Interviewer: The target is a sterol-binding protein from Actinospicaceae. Its sequence is: MATKDECAAALERLAAKMGGLDDDRRTRNNVERTVSCTVPDLAVAFHGRLKDARLLDVVSYDDVSLLPQAQIRLTIPSDDLPALVDGRLNFVQAWTSGRIKVGASVGDLFRLRKVF

The starting binder is a nanobody: QVQLVESGGGSVQAGGSLRLSCAASGKITSRFVMGWFRQAPGKEREGVAALEVGNGNTYYADSVKGRFTVSLDNAKNTVYLQMNSLKPEDTALYYCAAFEREGDDPDNQVYTLYWGQGTQVTVSA

Structure prediction before any mutation:
């Protein structure tokens, strides 16, 4: 069972990986989505924004009832979040096995290119 | 749990047609979105077509609009992709996907994903 700090650190590593892209290339798509990640075994959540493949403005919530609504909504066990970020667990396999849950509009499901 | 099995792939010359089939082991209900995705070598997997079972809405990639049609035969529990006017750039491994919505509320957009093994489509010039 990973800790909240381990999950937060994993999200920081993810943000750093995504932030390595060229700034000019990042603005080409202009698509922004709010995203949340609920970690039910820790009763905590994280909220942020995805813009041009960057993860921005990540905020943690110790009271999940205060979590703002998000367009893309993930539910991930504490051990799986660092594993997904570090490439030790495949996102699609975790989703098909029922380890993680994904909430999104049908249009956004259709556009999940980089997840697959 | 739903299992998906694709068939109907093969080799065809440019301008030809193929129909892919995706047989589901469980009943395809109104809670499902059925989709076709494809992956060419060295590329990311991309959405090709999708069908919301409950309302009949369809979605197509711009590159296939007017050429491809997704449909459902509920009696056979099978989703089809009719591919017309095929081009070499349509060459890919084609996957069937099912997104099953949790619960009966159509405003609840949380999905379980089911994925097929894929069927190869090769279009020669």
């Amino acid at each position: 069972m990973a800790t909240k700090d381990e999950c937060a650190a994993a999200l920081e590593r993810l943000a750093a990986k995504m932030g390595g892209l060229d700034d000019d290339r990042r603005t080409r798509n202009n698509v922004e989505r709010t995203v949340s990640c609920t970690v039910p075994d820790l009763a905590v959540a994280f909220h942020g924004r995805l813009k041009d493949a960057r993860l921005l403005d990540v905020v943690s919530y110790d009271d999940v009832s205060l979590l703002p609504q998000a367009q893309i909504r993930l539910t991930i066990p504490s051990d799986d979040l660092p594993a997904l970020v570090d490439g030790r667990l495949n996102f699609v396999q975790a989703w098909t096995s029922g380890r993680i849950k994904v909430g999104a509009s049908v249009g956004d499901l259709f556009r999940l290119r980089k997840v697959f | 749990q739903v299992q998906l099995v694709e068939s109907g792939g093969g080799s065809v010359q440019a301008g030809g047609s193929l129909r892919l089939s995706c047989a589901a082991s469980g009943k395809i209900t109104s809670r499902f979105v059925m989709g076709w995705f494809r992956q060419a070598p060295g590329k990311e997997r991309e959405g090709v077509a999708a069908l919301e079972v409950g309302n009949g809405n369809t979605y197509y990639a711009d590159s296939v609009k007017g050429r491809f049609t997704v449909s459902l035969d509920n009696a056979k529990n099978t989703v089809y992709l009719q591919m017309n006017s095929l081009k070499p750039e349509d060459t890919a491994l084609y996957y069937c996907a099912a997104f099953e919505r949790e619960g009966d509320d159509p405003d609840n957009q949380v999905y379980t994903l089911y994925w097929g093994q894929g069927t190869q489509v090769t279009v020669s010039a």

Where do they meet?

Designer: At the target's C-terminal helices, strands and loops, which the nanobody contacts through its framework and its three binding loops, CDR1 to CDR3. Numbering is sequential along each chain and follows no antibody scheme. All structures and outcomes here are computed predictions, not measurements.

Interviewer: How does the binder mutation Y111F compare with the start in affinity?

Designer: It is predicted to outperform the start, and it carries forward. This CDR3 residue loses its hydroxyl but keeps its backbone hydrogen bonds to target W95 and V102 and its packing against target L109. Binder F37 also gains contact with target F110. A less polar ring probably suits these hydrophobic surroundings.

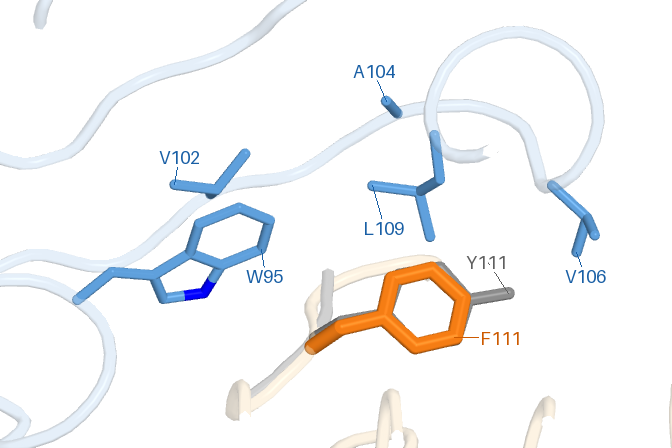
Y111F near target W95, V102 and L109, with the old side chain gray, the new one orange and target residues blue. In every panel, a dashed line is a polar contact in that particular model; some don't hold up in repeat predictions, and the text doesn't count them.

Interviewer: Should D107N bind worse than the best design so far?

Designer: No, it is expected to bind about the same, so D107 stays. Neither aspartate nor its neutral counterpart makes a lasting target contact from this CDR3 position.

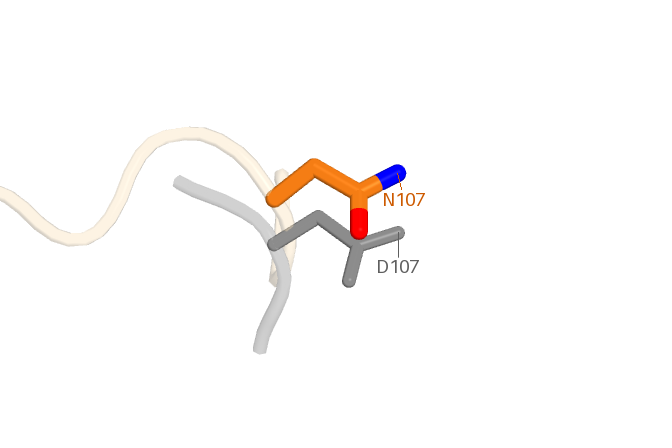
D107N, with no target residue close enough to draw.

Interviewer: Does Q109P gain or lose affinity?

Designer: Neither, by prediction, and it is not kept. Proline preserves this CDR3 position's backbone hydrogen bond with target A104 and adds one to target R73, while binder N108 reaches target Q69 and R73. The added contacts bring no evident benefit.

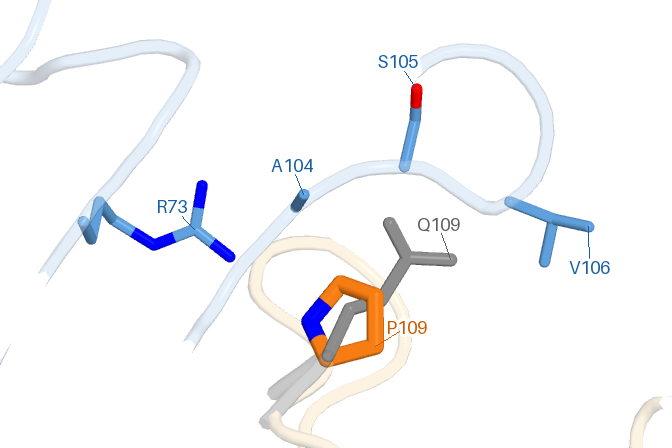
Q109P beside target R73, A104, S105 and V106.

Interviewer: True or false: Q109I/F111L would favor binding.

Designer: False; predicted binding is far worse. The old residues hydrogen-bond through their backbones to target A104, W95 and V102, and the ring rests on target L109. The variant cannot be placed reliably, so its contacts are unknown, and neither mutation can be blamed alone.

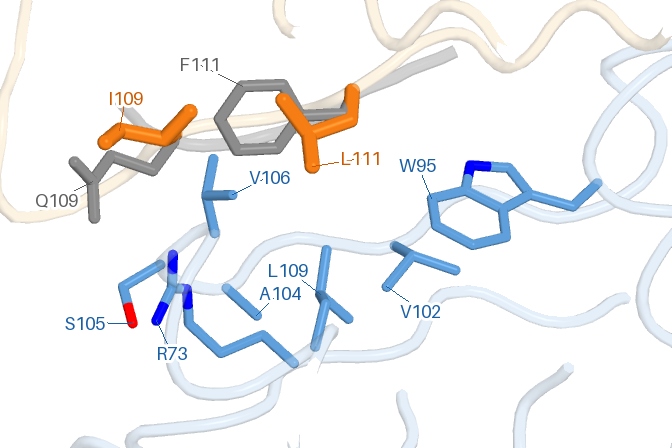
Q109I/F111L with target R73, W95, V102, A104 and L109.

Interviewer: With F99I, does the binder hold on any differently?

Designer: Yes, its modelled hold is far weaker. In CDR3, F99 spans target W95, L109 and F116, whereas isoleucine reaches only F116. Contacts elsewhere with target F110, K114 and A104 disappear, although binder F111 picks up packing on W95. The broad ring seems needed to bridge this patch.

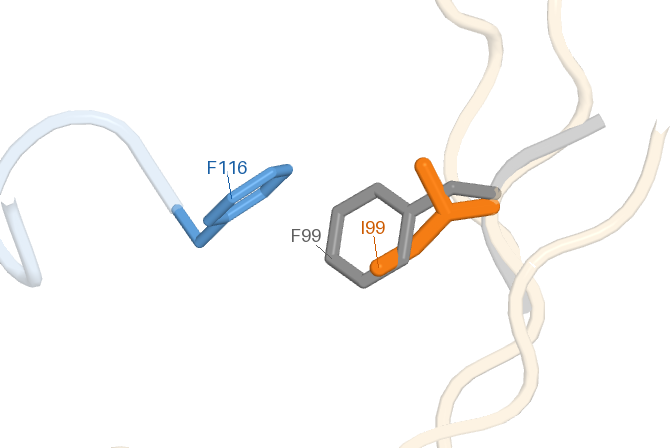
F99I near target F116, with the old binder laid onto the new pose.

Interviewer: How does Q109F compare with the best design so far?

Designer: It is predicted to fall far short. Glutamine's backbone pairs with target A104, but with phenylalanine no dependable arrangement of the complex emerges, so contacts cannot explain the drop.

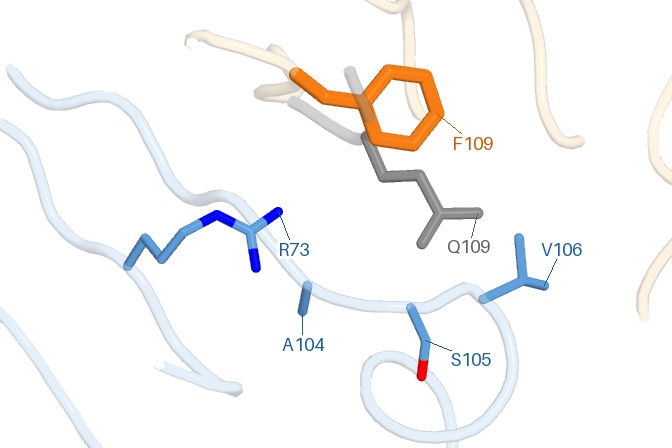
Q109F beside target R73, A104, S105 and V106.

Interviewer: Should S30K/Q109P bind worse?

Designer: No, computed binding is about the same, and the pair is set aside. Binder position 30, in CDR1, has no stable target contact as serine or lysine. The links to target R73 and Q69 seen with proline alone reappear, again without advantage.

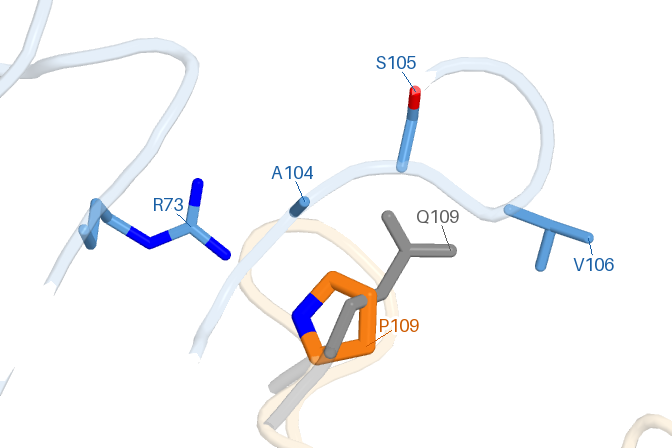
Q109P from this pair, near target R73, A104, S105 and V106.

Interviewer: Does A50S gain or lose affinity?

Designer: It loses a great deal of predicted affinity. Both residues sit against target F110 from CDR2, but serine brings a hydroxyl that may be costly to bury there. The salt bridge from binder E46 to target R113 goes, as do contacts with target G107 and T96, while binder W115 gains target V92.

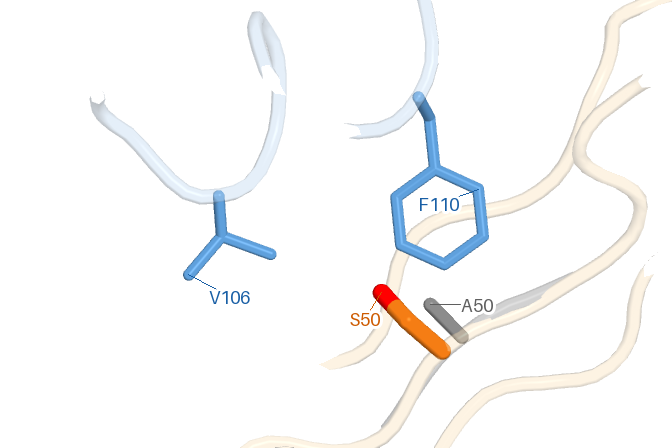
A50S beside target V106 and F110.

Interviewer: True or false: T112S would favor binding.

Designer: False; it is expected to disfavor binding. This CDR3 residue only grazes target W95 either way. Binder N108 gains a hydrogen bond to target R73, but binder F37 and Y59 lose target F110 and G107, respectively. Threonine's branched side chain may help indirectly by shaping the loop.

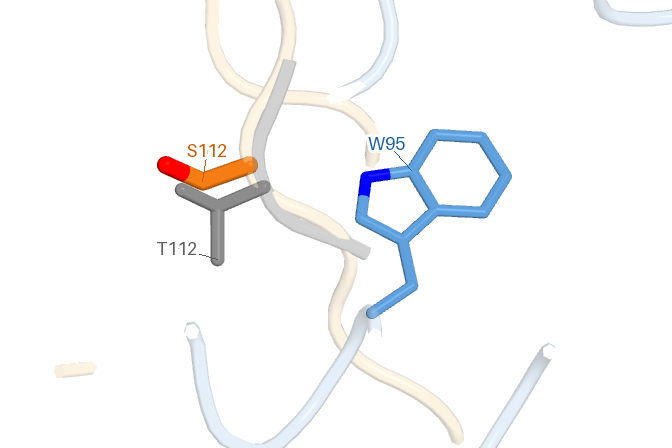
T112S near target W95.

Interviewer: Does swapping in E52D/Q109P/T112P change the hold?

Designer: Yes, the predicted hold is far weaker. Beforehand, E52 in CDR2 lies against target V106, and the two CDR3 residues meet target A104 and, faintly, W95. Afterward, no trustworthy placement emerges. Q109P is tolerated alone, which suggests the trouble lies in the other mutations or the combination.

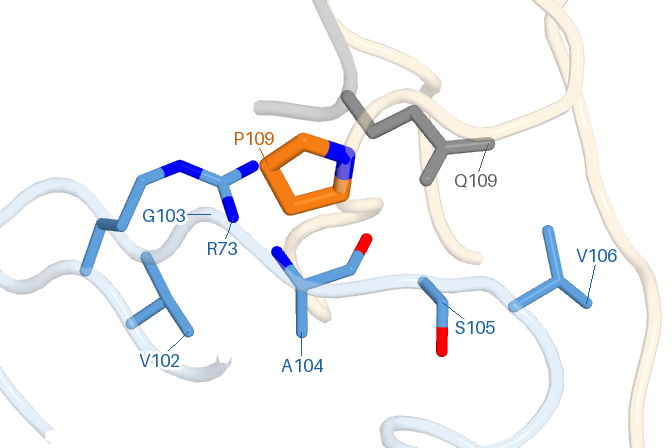
Q109P near target R73, V102 and A104, with the variant laid onto the earlier design's pose.

Interviewer: How does E52L/Q109L/L113V compare?

Designer: Its computed affinity falls far short of the best design so far. The original residues contact target V106, A104, W95 and T96, while the variant's position is too uncertain to read. Valine might not reach W95 and T96 as binder L113 does, but that mutation is not isolated.

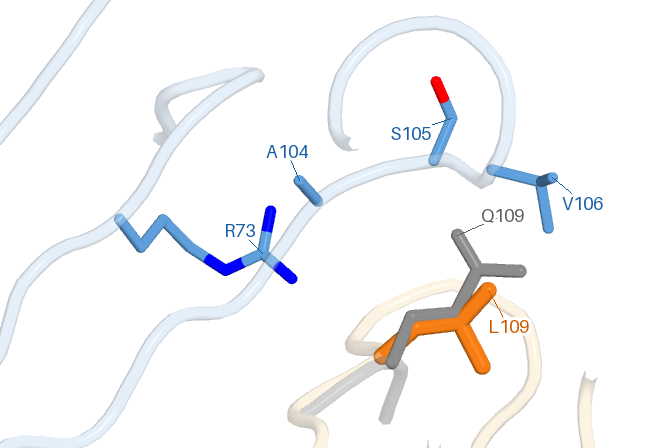
Q109L from this design, beside target R73, A104, S105 and V106.

Interviewer: Should Y59W bind worse?

Designer: Yes, it is predicted to. Tyrosine in CDR2 covers target V106, G107 and F110, whereas tryptophan retains only F110. Binder V33, G47 and F99 gain contacts with that same residue, but apparently these do not offset the larger ring's poorer fit.

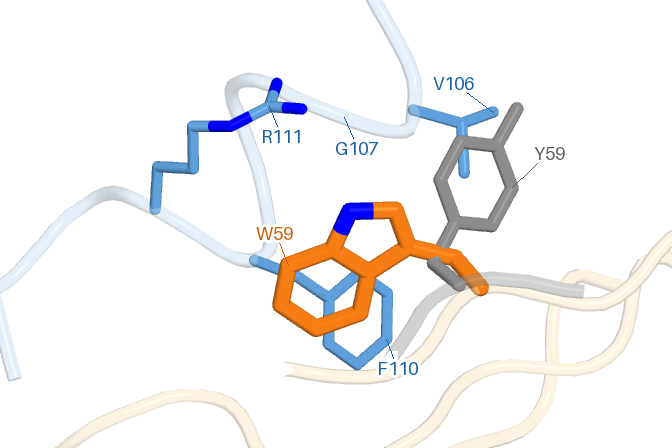
Y59W with target V106, G107, F110 and R111.

Interviewer: And does Y59N gain or lose affinity?

Designer: It loses predicted affinity. Asparagine gives up target V106 and G107 and merely brushes target F110, which binder F37 also loses, though binder Q109 gains packing on target A104. Together, the two replacements suggest that tyrosine's size and shape suit this surface.

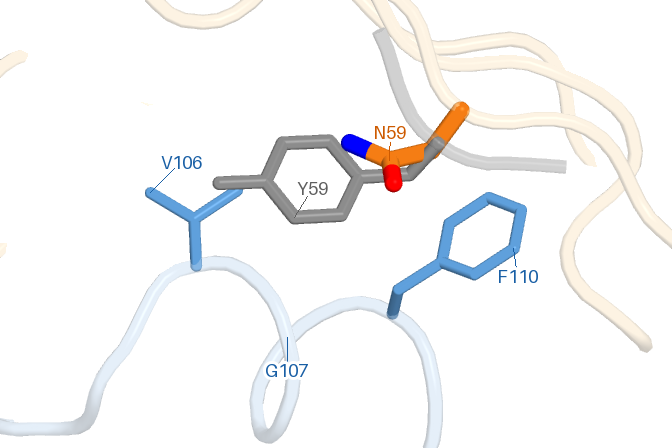
Y59N with target V106, G107 and F110.

Interviewer: True or false: S30K/A50M/F111W would favor binding over the design carrying Y111F alone.

Designer: True, according to the prediction, and all three carry forward. Tryptophan keeps phenylalanine's contacts, adds packing on target V106 and donates a hydrogen bond to the backbone of target A104. Methionine, like alanine, lies against target F110, and lysine makes no steady contact.

In the framework, G47 gains a backbone hydrogen bond with target R113 and W115 meets target V92, while F37, E44 and E46 lose target F110, K114 and R113, respectively. Fuller hydrophobic packing plausibly helps, but the credit belongs to the set.

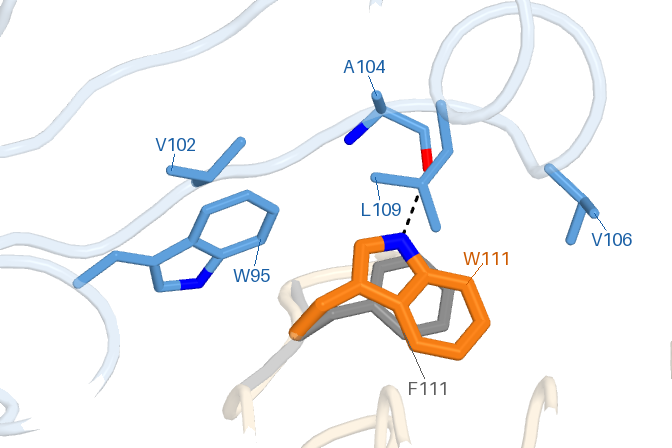
F111W among target W95, V102, A104, V106 and L109.

Interviewer: If we put M50A/Q109E/W111Y into that design, does it hold on differently?

Designer: Yes, it loses much of its modelled hold. Glutamate adds a salt bridge with target R73 and packing on target A104 and S105, and alanine still touches target F110. However, tyrosine lacks tryptophan's contacts with target A104 and V106, and the framework returns to its earlier contacts with target R113 and K114. Added salt bridges evidently do not rescue this combination.

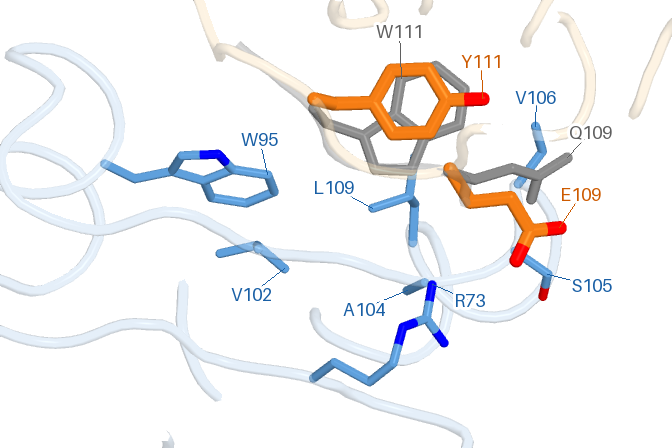
Q109E/W111Y with target R73, W95, A104, S105 and V106.

Interviewer: How does N108Y compare with the best design so far?

Designer: It matches it closely in predicted affinity and is not kept. Asparagine in CDR3 just skims target R73, while tyrosine settles against it, a contact that seems to add little.

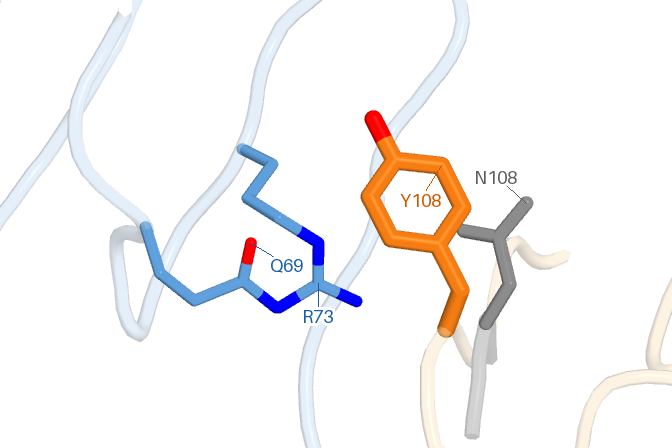
N108Y near target Q69 and R73.

Interviewer: Should N108L/Q109F bind worse?

Designer: No, it is expected to bind better, and both mutations are kept. Leucine, like asparagine, hardly reaches target R73. Phenylalanine retains the backbone hydrogen bond to R73 that glutamine makes in this background, and trades the one with target A104 for packing. Binder D107 now engages target Q69 and R73, and binder V110 meets target V102.

Q109F fares far worse in the earlier background, so its effect apparently depends on its company, perhaps binder L108 or W111.

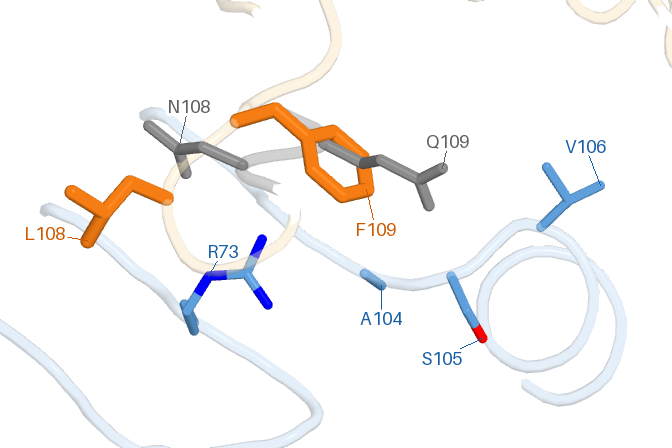
N108L/Q109F beside target R73, A104, S105 and V106.

Interviewer: Which design is best overall?

Designer: That one, carrying S30K/A50M/N108L/Q109F/Y111W relative to the start. It is predicted to bind far better than the start, with a confidently modelled interface. Its sequence is: QVQLVESGGGSVQAGGSLRLSCAASGKITKRFVMGWFRQAPGKEREGVAMLEVGNGNTYYADSVKGRFTVSLDNAKNTVYLQMNSLKPEDTALYYCAAFEREGDDPDLFVWTLYWGQGTQVTVSA

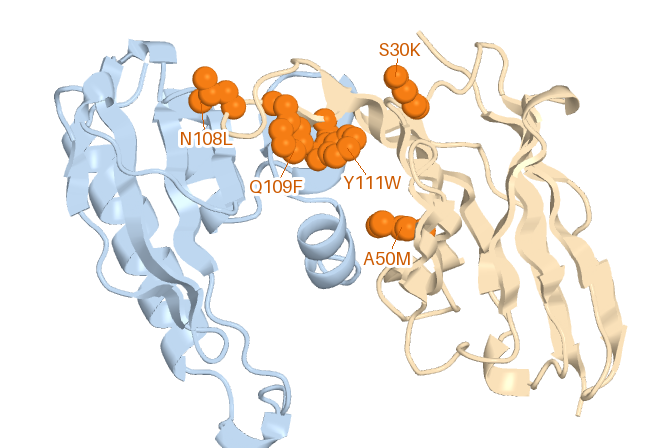
The whole final complex, with the target pale blue, the binder pale orange and side chains that differ from the start as orange spheres.

Interviewer: What does this target want from a binder?

Designer: The predictions favor hydrophobic coverage of target W95, V106, L109, F110 and F116, with CDR3 backbone hydrogen bonds to target R73, W95 and V102. On the binder, that means phenylalanine at 99, tyrosine at 59, a nonpolar residue at 50 and an aromatic ring without a hydroxyl at 111. The best design pairs M50 with W111, and in that setting the predictions also favor L108 with F109. Binder F37, R45, L113 and W115 complete the packing around target F116.

They disfavor serine at binder positions 50 and 112, isoleucine at 99, and tryptophan or asparagine at 59. Binder position 109 calls for care: proline alone is neutral, and designs with a large hydrophobic residue there fare far worse except in the final combination. Extra contacts with target R73 bring no predicted gain by themselves, so the fit to the hydrophobic patch appears to come first.